Client: Which surface does my nanobody cover on this HMA domain-containing protein from the Bacteroidota/Chlorobiota group?

The target sequence is: MKTLQFKTNINCGGCIKAVTPTLNQEAGVGNWQVDTTSPDKILTVTSDQLTAEQVVQAVEKAGFNIAAA

The starting nanobody is: QVQLQESGGGLVQAGGSLRLSCAASGSIASALLVGWYRQAPGKQRELVAAISRRGFINYANSVKGRFTISRDNAANTVYLQMNSLKPEDTAVYYCNVLEEEDPFHPVQYWGQGTQVTVSS

Predicted starting complex, target first:
């Protein structure tokens, strides 16, 4: 099990709601979270089956931006 | 191993422009994310701009409309055009490349940084 972290622009409850279907499908319910209280809006994903590329693509597919943490 | 070297920093008056370059020692065409980050004294390093392999670009809100990131994969170089500079843009600017050498082992490479100082 590994942890991946990225900076995002996922910055509000509505943004969380918008990204939830995609991240639940890709990472699994309970295997990701976004810290919207920090300026960096860090997305944390815990998985042994997802690559960094898959996480980046999922966030972009959901309509949000992503950068290296 | 990829080595990154930033250049183009310096002292500039507010309202001026600078163009930063980040030369890579190897190919960056497959890099998942490339970008520019900055750190002012006493602050955490923050995103300035990043571009994904698929071409998606992420700018910090504080620089939108003033800064432009680009990449030249044939030259293995990432650029940051900085216009309308403000004193609050003063920082050390770092280039970053995120790659996946192995599908489950992402690797980040950082440059040593270039100082940008904007005087009022």
């Amino acid at each position: 099990m590994k942890t991946l972290q990225f900076k995002t622009n996922i910055n509000c409850g509505g943004c969380i709601k918008a990204v939830t279907p995609t991240l639940n499908q890709e990472a699994g319910v309970g295997n990701w979270q976004v810290d919207t209280t920090s300026p960096d809006k860090i997305l944390t994903v815990t998985s042994d089956q997802l690559t960094a590329e898959q996480v980046v693509q999922a966030v972009e597919k959901a309509g949000f931006n992503i950068a290296a943490a | 191993q990829v080595q990154l070297q930033e250049s183009g920093g310096g002292l500039v008056q507010a309202g001026g422009s600078l163009r930063l370059s980040c030369a890579a020692s190897g190919s960056i065409a497959s890099a998942l994310l490339v970008g520019w980050y900055r750190q002012a004294p006493g602050k955490q390093r923050e995103l300035v701009a990043a571009i994904s392999r698929r071409g998606f670009i992420n700018y910090a809100n504080s620089v939108k409309g003033r800064f432009t990131i680009s990449r030249d994969n044939a030259a293995n170089t990432v650029y940051l055009q900085m216009n309308s500079l403000k004193p609050e843009d003063t920082a050390v600017y770092y280039c970053n490349v995120l790659e996946e050498e192995d599908p489950f082992h992402p690797v980040q490479y950082w440059g040593q940084g270039t100082q940008v100082t904007v005087s009022s």

Consultant: It covers a target helix bearing Ala52, Glu53, Val56 and Glu60, a strand bearing Lys2, Phe6 and Lys7, and the tail from Asn65 to Ala68. All three CDRs and some framework residues take part. Numbering is sequential along each chain, with no antibody scheme. The structures and binding outcomes here all come from computation, and none is a measurement.

Client: What happens with tryptophan in place of Phe56 in the binder's CDR2?

Consultant: Computed binding goes down. Phe56 rests against the target's Glu60, but with tryptophan the binder has no reliable placement. The larger double ring may be hard to accommodate beside that helix. The starting design remains the running best.

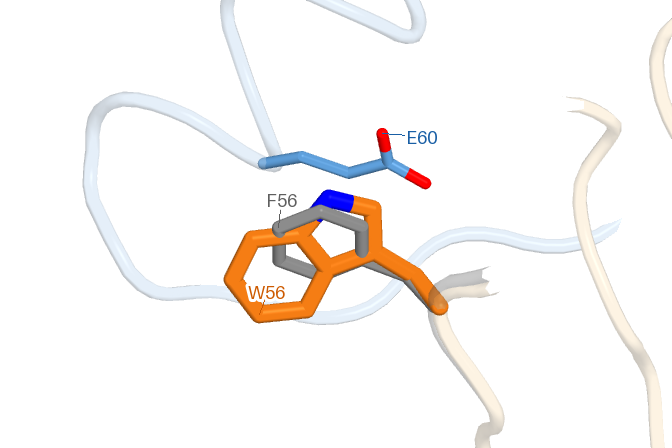
Tryptophan in place of Phe56, overlaid on the earlier pose near Glu60, with the old side chain gray, the new one orange and target residues blue. The close-ups each come from a single predicted structure, whose polar contacts are dashed; some don't hold up in repeat predictions, and the text doesn't count them.

Client: And methionine in place of Leu32, in CDR1?

Consultant: Predicted binding is weaker. Leu32 lies against Ala52, Glu53 and Val56 of the target helix, while the methionine design's position is uncertain. Both residues are hydrophobic, so shape or methionine's greater flexibility may be the issue.

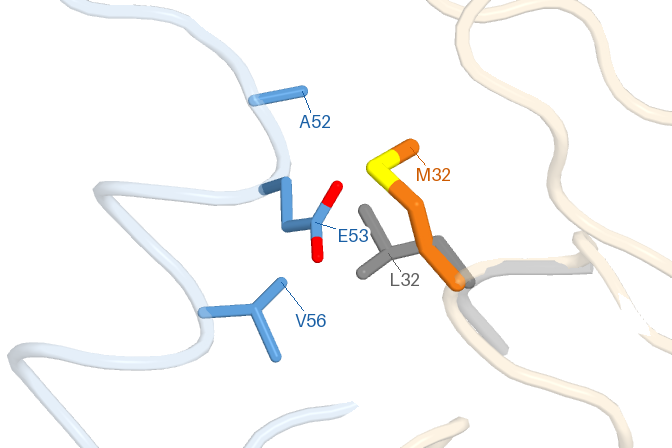
Methionine in place of Leu32, with the target's Ala52, Glu53 and Val56.

Client: How about phenylalanine in place of Leu33, together with proline in place of Glu99?

Consultant: The pair gives a predicted loss. Leu33 in CDR1 meets a hydrophobic patch formed by the target's Phe6, Ala67 and Ala68, whereas Glu99 in CDR3 has no lasting contact. The new complex is too uncertain to interpret, and this design alone cannot separate the two substitutions.

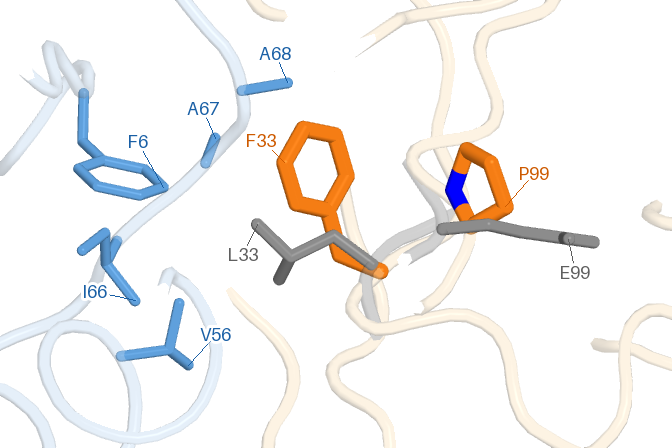
Phenylalanine in place of Leu33 and proline in place of Glu99, overlaid on the earlier pose near Phe6, Ala67 and Ala68.

Client: What does alanine in place of Leu32 do?

Consultant: The modelled interaction gets weaker. Leucine's contacts with the target's Ala52, Glu53 and Val56 give way to an unsettled arrangement. A lone methyl group probably covers too little of the helix. Since methionine also loses, fit seems to matter more than size alone.

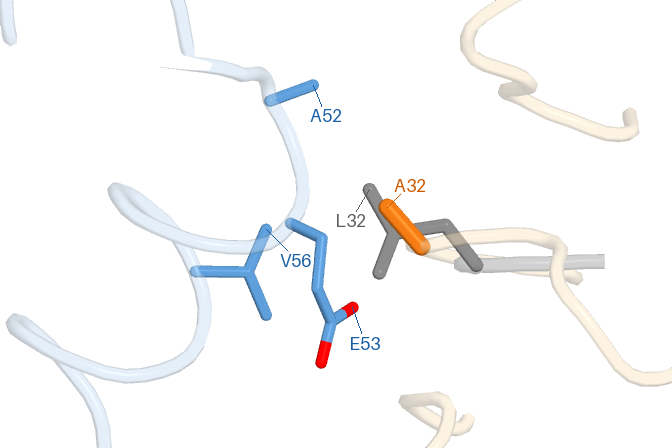
Alanine in place of Leu32, with the target's Ala52, Glu53 and Val56.

Client: What about phenylalanine in place of Leu33 on its own?

Consultant: It is predicted to be damaging, so this substitution needs no help from the proline to cause a loss. No dependable binding geometry emerges. The patch around the target's Phe6 and Ala67 may suit leucine's branched tip better than a broad, flat ring.

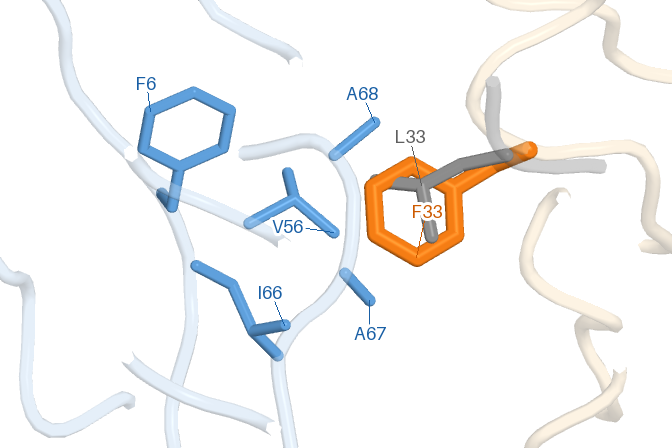
Phenylalanine in place of Leu33, with the target's Phe6, Val56, Ile66, Ala67 and Ala68.

Client: Suppose the binder has tyrosine in place of Leu33 and phenylalanine in place of Pro103.

Consultant: Computed binding drops. Pro103 in CDR3 only grazes the target's Thr51 and Ala52, while Leu33 sits on the hydrophobic patch. With both replaced, the binder's location is unclear. Another ill-fitting ring at 33 is a plausible cause, but neither substitution is isolated.

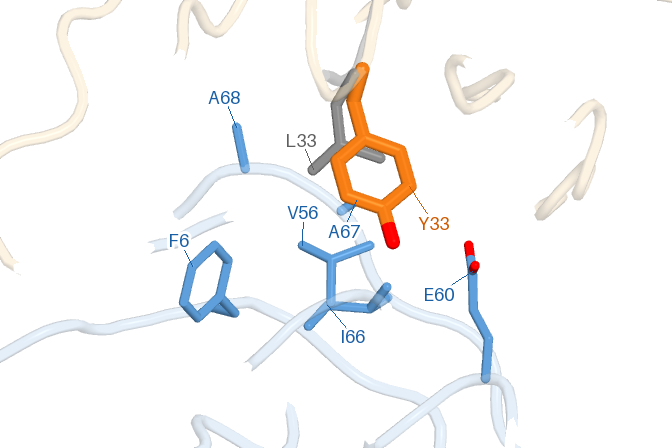
Tyrosine in place of Leu33, overlaid on the earlier pose near Phe6, Val56, Ile66 and Ala67.

Client: And phenylalanine in place of Leu33 with tyrosine in place of Phe56?

Consultant: Predicted binding is weaker here too. Neither the contact with the target's Phe6 nor that with Glu60 can be traced with confidence. Tyrosine's hydroxyl could in principle hydrogen-bond to a glutamate, but it does not rescue the phenylalanine at 33, and its own effect is unknown.

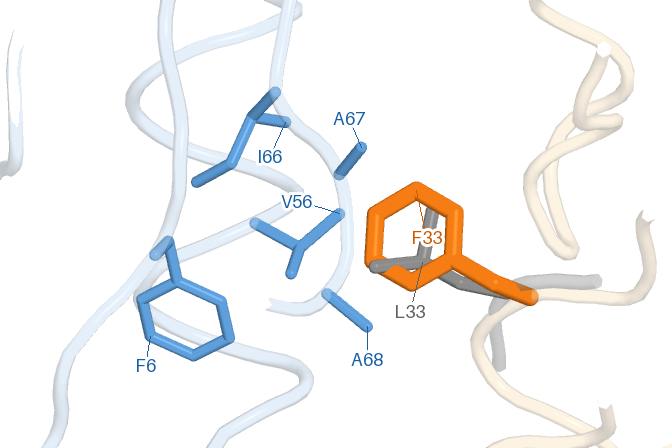
Phenylalanine in place of Leu33, with the target's Phe6, Val56, Ile66, Ala67 and Ala68.

Client: How does proline in place of Leu32 fare with glycine in place of Phe56?

Consultant: This is a predicted gain, and the design becomes the running best, carrying both substitutions forward. Pro32 keeps the contacts with the target's Ala52 and Glu53 but gives up Val56, and Gly56 only brushes Glu60. The binder's Arg53 now packs against the target's Glu53, and its Asn58 reaches Ile66. The binder's Glu100 no longer holds its negative charge close to Glu53, though its Pro106 loses contact with Ala52.

Proline may stiffen CDR1, and removing the ring at 56 may let CDR2 settle differently. Because they arrive together, neither can take the credit.

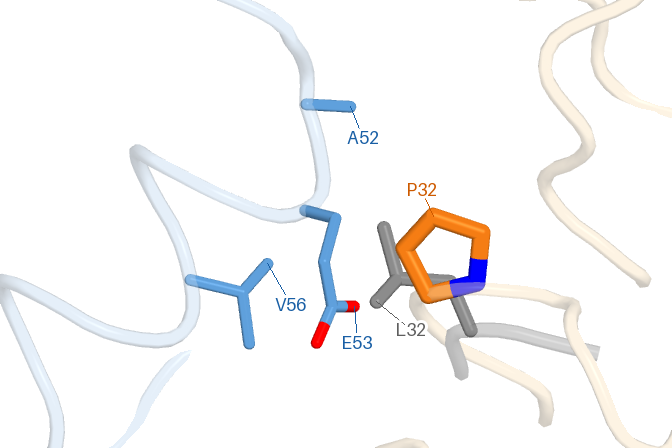
Proline in place of Leu32, with the target's Ala52, Glu53 and Val56.

Client: On that background, what about valine in place of Pro106?

Consultant: Computed binding goes down. Both proline and valine at this CDR3 position sit against the target's Leu4, so the contacts do not explain the loss. Proline's restraint on the loop backbone may be what counts.

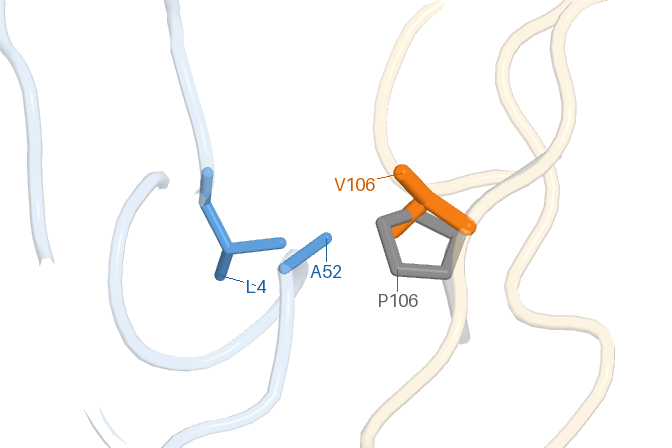
Valine in place of Pro106, with the target's Leu4 and Ala52.

Client: What about serine in place of Pro103 plus valine in place of Gln108?

Consultant: The pair is predicted to be tolerated, with about the same binding, and is not carried forward. The light touch at binder position 103 shifts from the target's Leu50 and Thr51 to Lys2 and Thr51. Val108 loses the faint contact that glutamine makes with Ala68 and Ala69. Both CDR3 positions appear peripheral in this design.

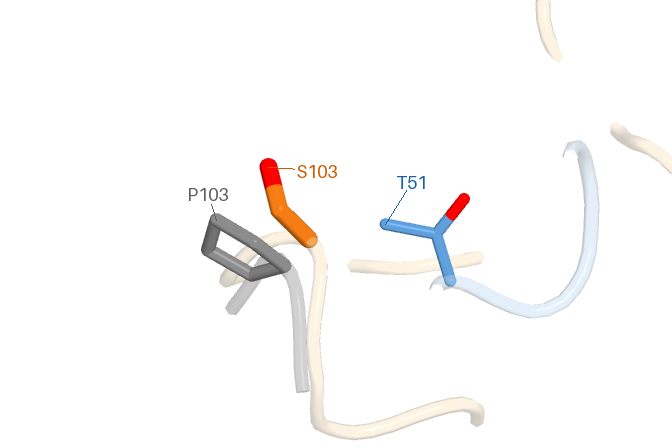
Serine in place of Pro103, with the target's Thr51.

Client: What is the effect of arginine in place of Leu33?

Consultant: Predicted binding is far weaker. In the running best, Leu33 nestles among the target's Phe6, Val56, Ile66 and Ala67, and with arginine no credible complex appears. A long, charged side chain is probably costly to bury in such nonpolar surroundings. Every replacement here is bulkier than leucine, so crowding could contribute throughout.

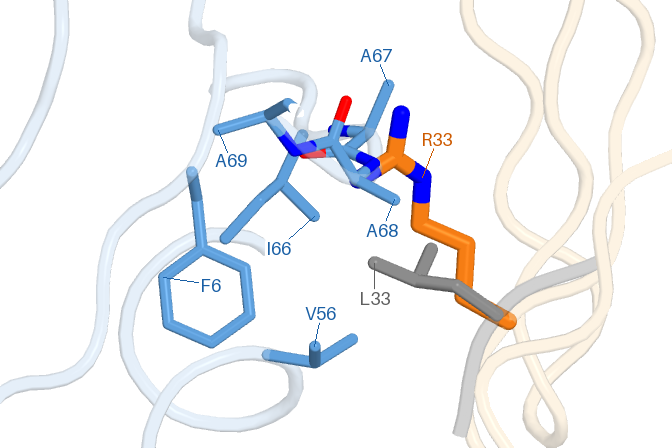
Arginine in place of Leu33, overlaid on the earlier pose near Phe6, Val56, Ile66 and Ala67.

Client: And histidine in place of Ser52, in CDR2?

Consultant: That brings a large predicted loss. Ser52 hydrogen-bonds to the target's Glu60, whereas the histidine design has no well-defined position on the target. Histidine can also donate a hydrogen bond, but its ring probably needs more room than the short hydroxyl has beside the helix.

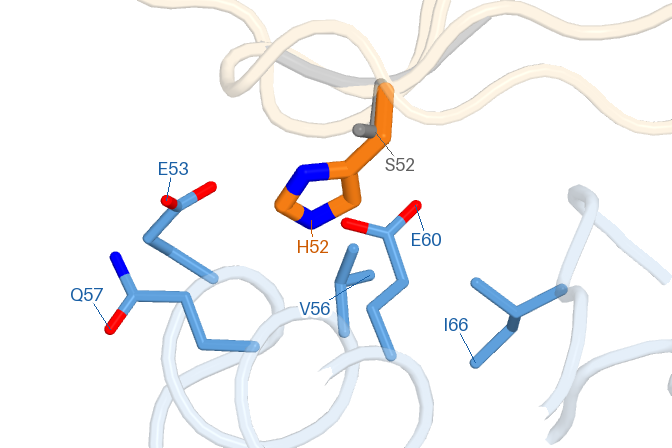
Histidine in place of Ser52, overlaid on the earlier pose near Val56, Gln57 and Glu60.

Client: How does valine in place of Leu98 turn out?

Consultant: The modelled interaction weakens. Leu98 in CDR3 lightly touches the target's Phe6 and Ala52. With valine, the binder docks differently and this residue skims the target's Val29 instead. Such light contacts hardly explain the shift, though leucine may help support the binding loops.

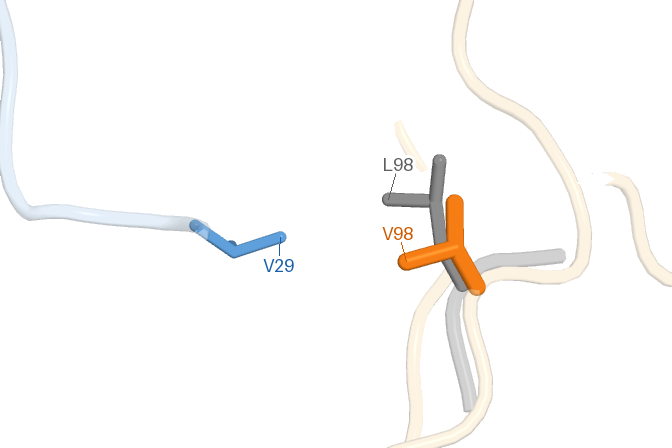
Valine in place of Leu98 near the target's Val29, with the old binder overlaid on the new pose.

Client: What about methionine in place of Asn58, in CDR2?

Consultant: Computed binding goes up, and Met58 joins the running best. Asparagine contacts the target's Asn65 and Ile66. Methionine keeps both and adds Thr8 and Asn9, in the loop after the strand. Its longer, flexible side chain seems able to span the two segments, and even polar residues offer it carbon atoms to lie against.

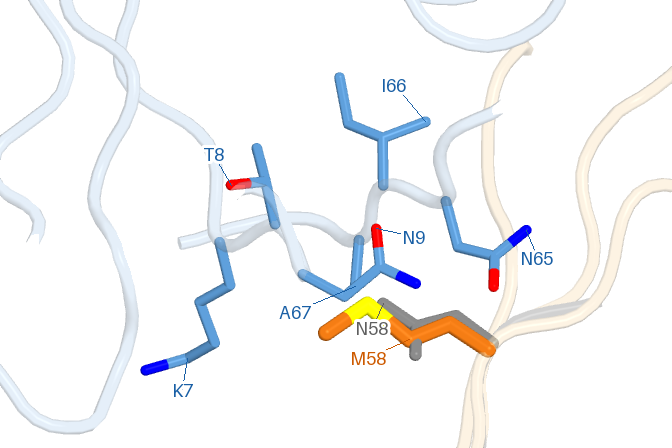
Methionine in place of Asn58, with the target's Thr8, Asn9, Asn65 and Ile66.

Client: And glycine in place of His105, in CDR3?

Consultant: It is predicted to be advantageous, so Gly105 enters the running best. Histidine and glycine alike make only glancing contact with the target's Lys2. The binder's neighbouring Phe104 actually loses its backbone hydrogen bond to Lys2 and its contact with Gln49. The contacts therefore do not account for the gain, although glycine may let the loop turn with less strain.

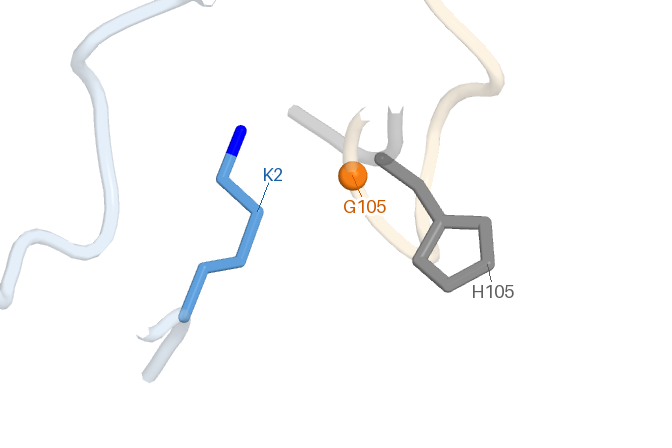
Glycine in place of His105, with the target's Lys2.

Client: What happens with aspartate in place of Ser30, in CDR1?

Consultant: Predicted binding is essentially unchanged, and the running best keeps serine. Neither residue touches the target consistently, which probably explains why the added charge matters little. The binder's framework residue Tyr37 gains packing against the target's Ala68, without a clear benefit.

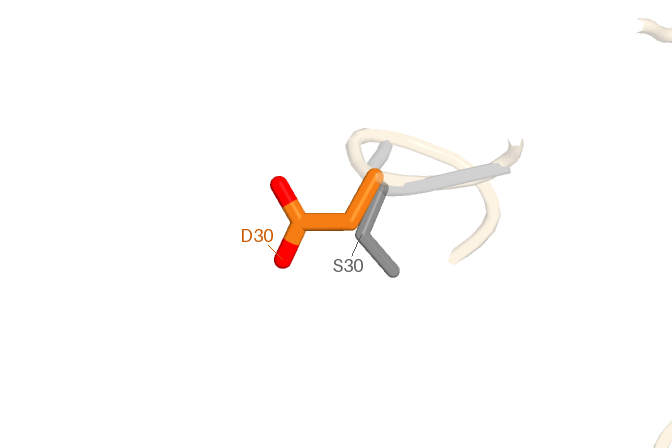
Aspartate in place of Ser30, with no target residue near enough to draw.

Client: What about phenylalanine in place of Leu98?

Consultant: Computed binding falls sharply, so the running best stands. Leu98 now rests on the target's Ala68, and the phenylalanine design cannot be placed reliably. With the smaller valine also losing, this position seems to need something close to leucine's size and shape.

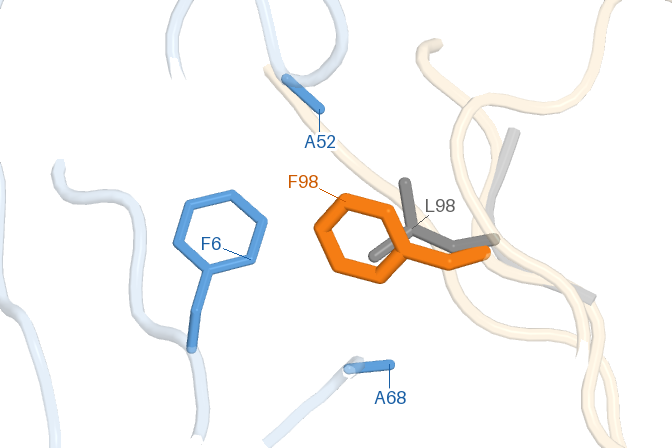
Phenylalanine in place of Leu98, overlaid on the earlier pose near Phe6, Ala52 and Ala68.

Client: Which design is best overall?

Consultant: The one combining Pro32, Gly56, Met58 and Gly105. Its predicted binding is far stronger than the starting design's, and its interface is modelled with confidence.

Its sequence is: QVQLQESGGGLVQAGGSLRLSCAASGSIASAPLVGWYRQAPGKQRELVAAISRRGGIMYANSVKGRFTISRDNAANTVYLQMNSLKPEDTAVYYCNVLEEEDPFGPVQYWGQGTQVTVSS

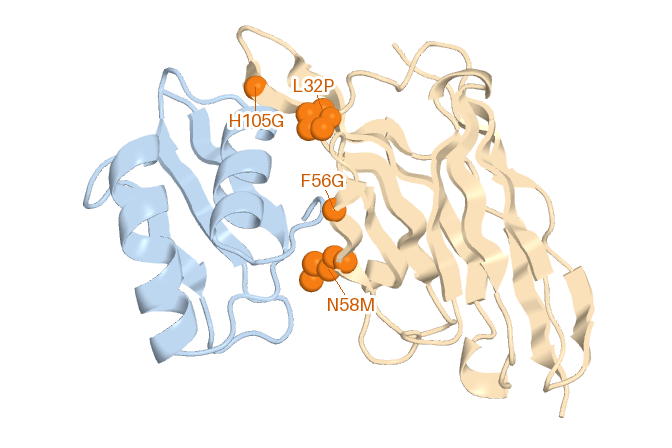
The whole final complex, with the target pale blue, the binder pale orange and the side chains that differ from the start as orange spheres.

Client: So what does this target want from a binder?

Consultant: The predictions favor closely fitting aliphatic side chains at the centre: the binder's Leu33 against the target's Phe6, Val56, Ile66 and Ala67, and its Leu98 against Ala68. They also favor a long, flexible Met58 reaching from the target's Lys7, Thr8 and Asn9 to Asn65 and Ile66.

Around that centre, the binder's small Ser52 hydrogen-bonds to the target's Glu60. Its Glu100 bonds to the backbone of Ala52 and Glu53, and its Tyr37 to the backbone of Ala68, though neither is varied here. In the binder's loops, the predictions favor Pro32 paired with Gly56, glycine at 105, and proline at 106 against the target's Leu4.

They argue against rings or arginine at binder position 33, histidine at 52, tryptophan at 56, methionine or alanine at 32, valine at 106, and valine or phenylalanine at 98. Positions 30, 103 and 108 look more forgiving.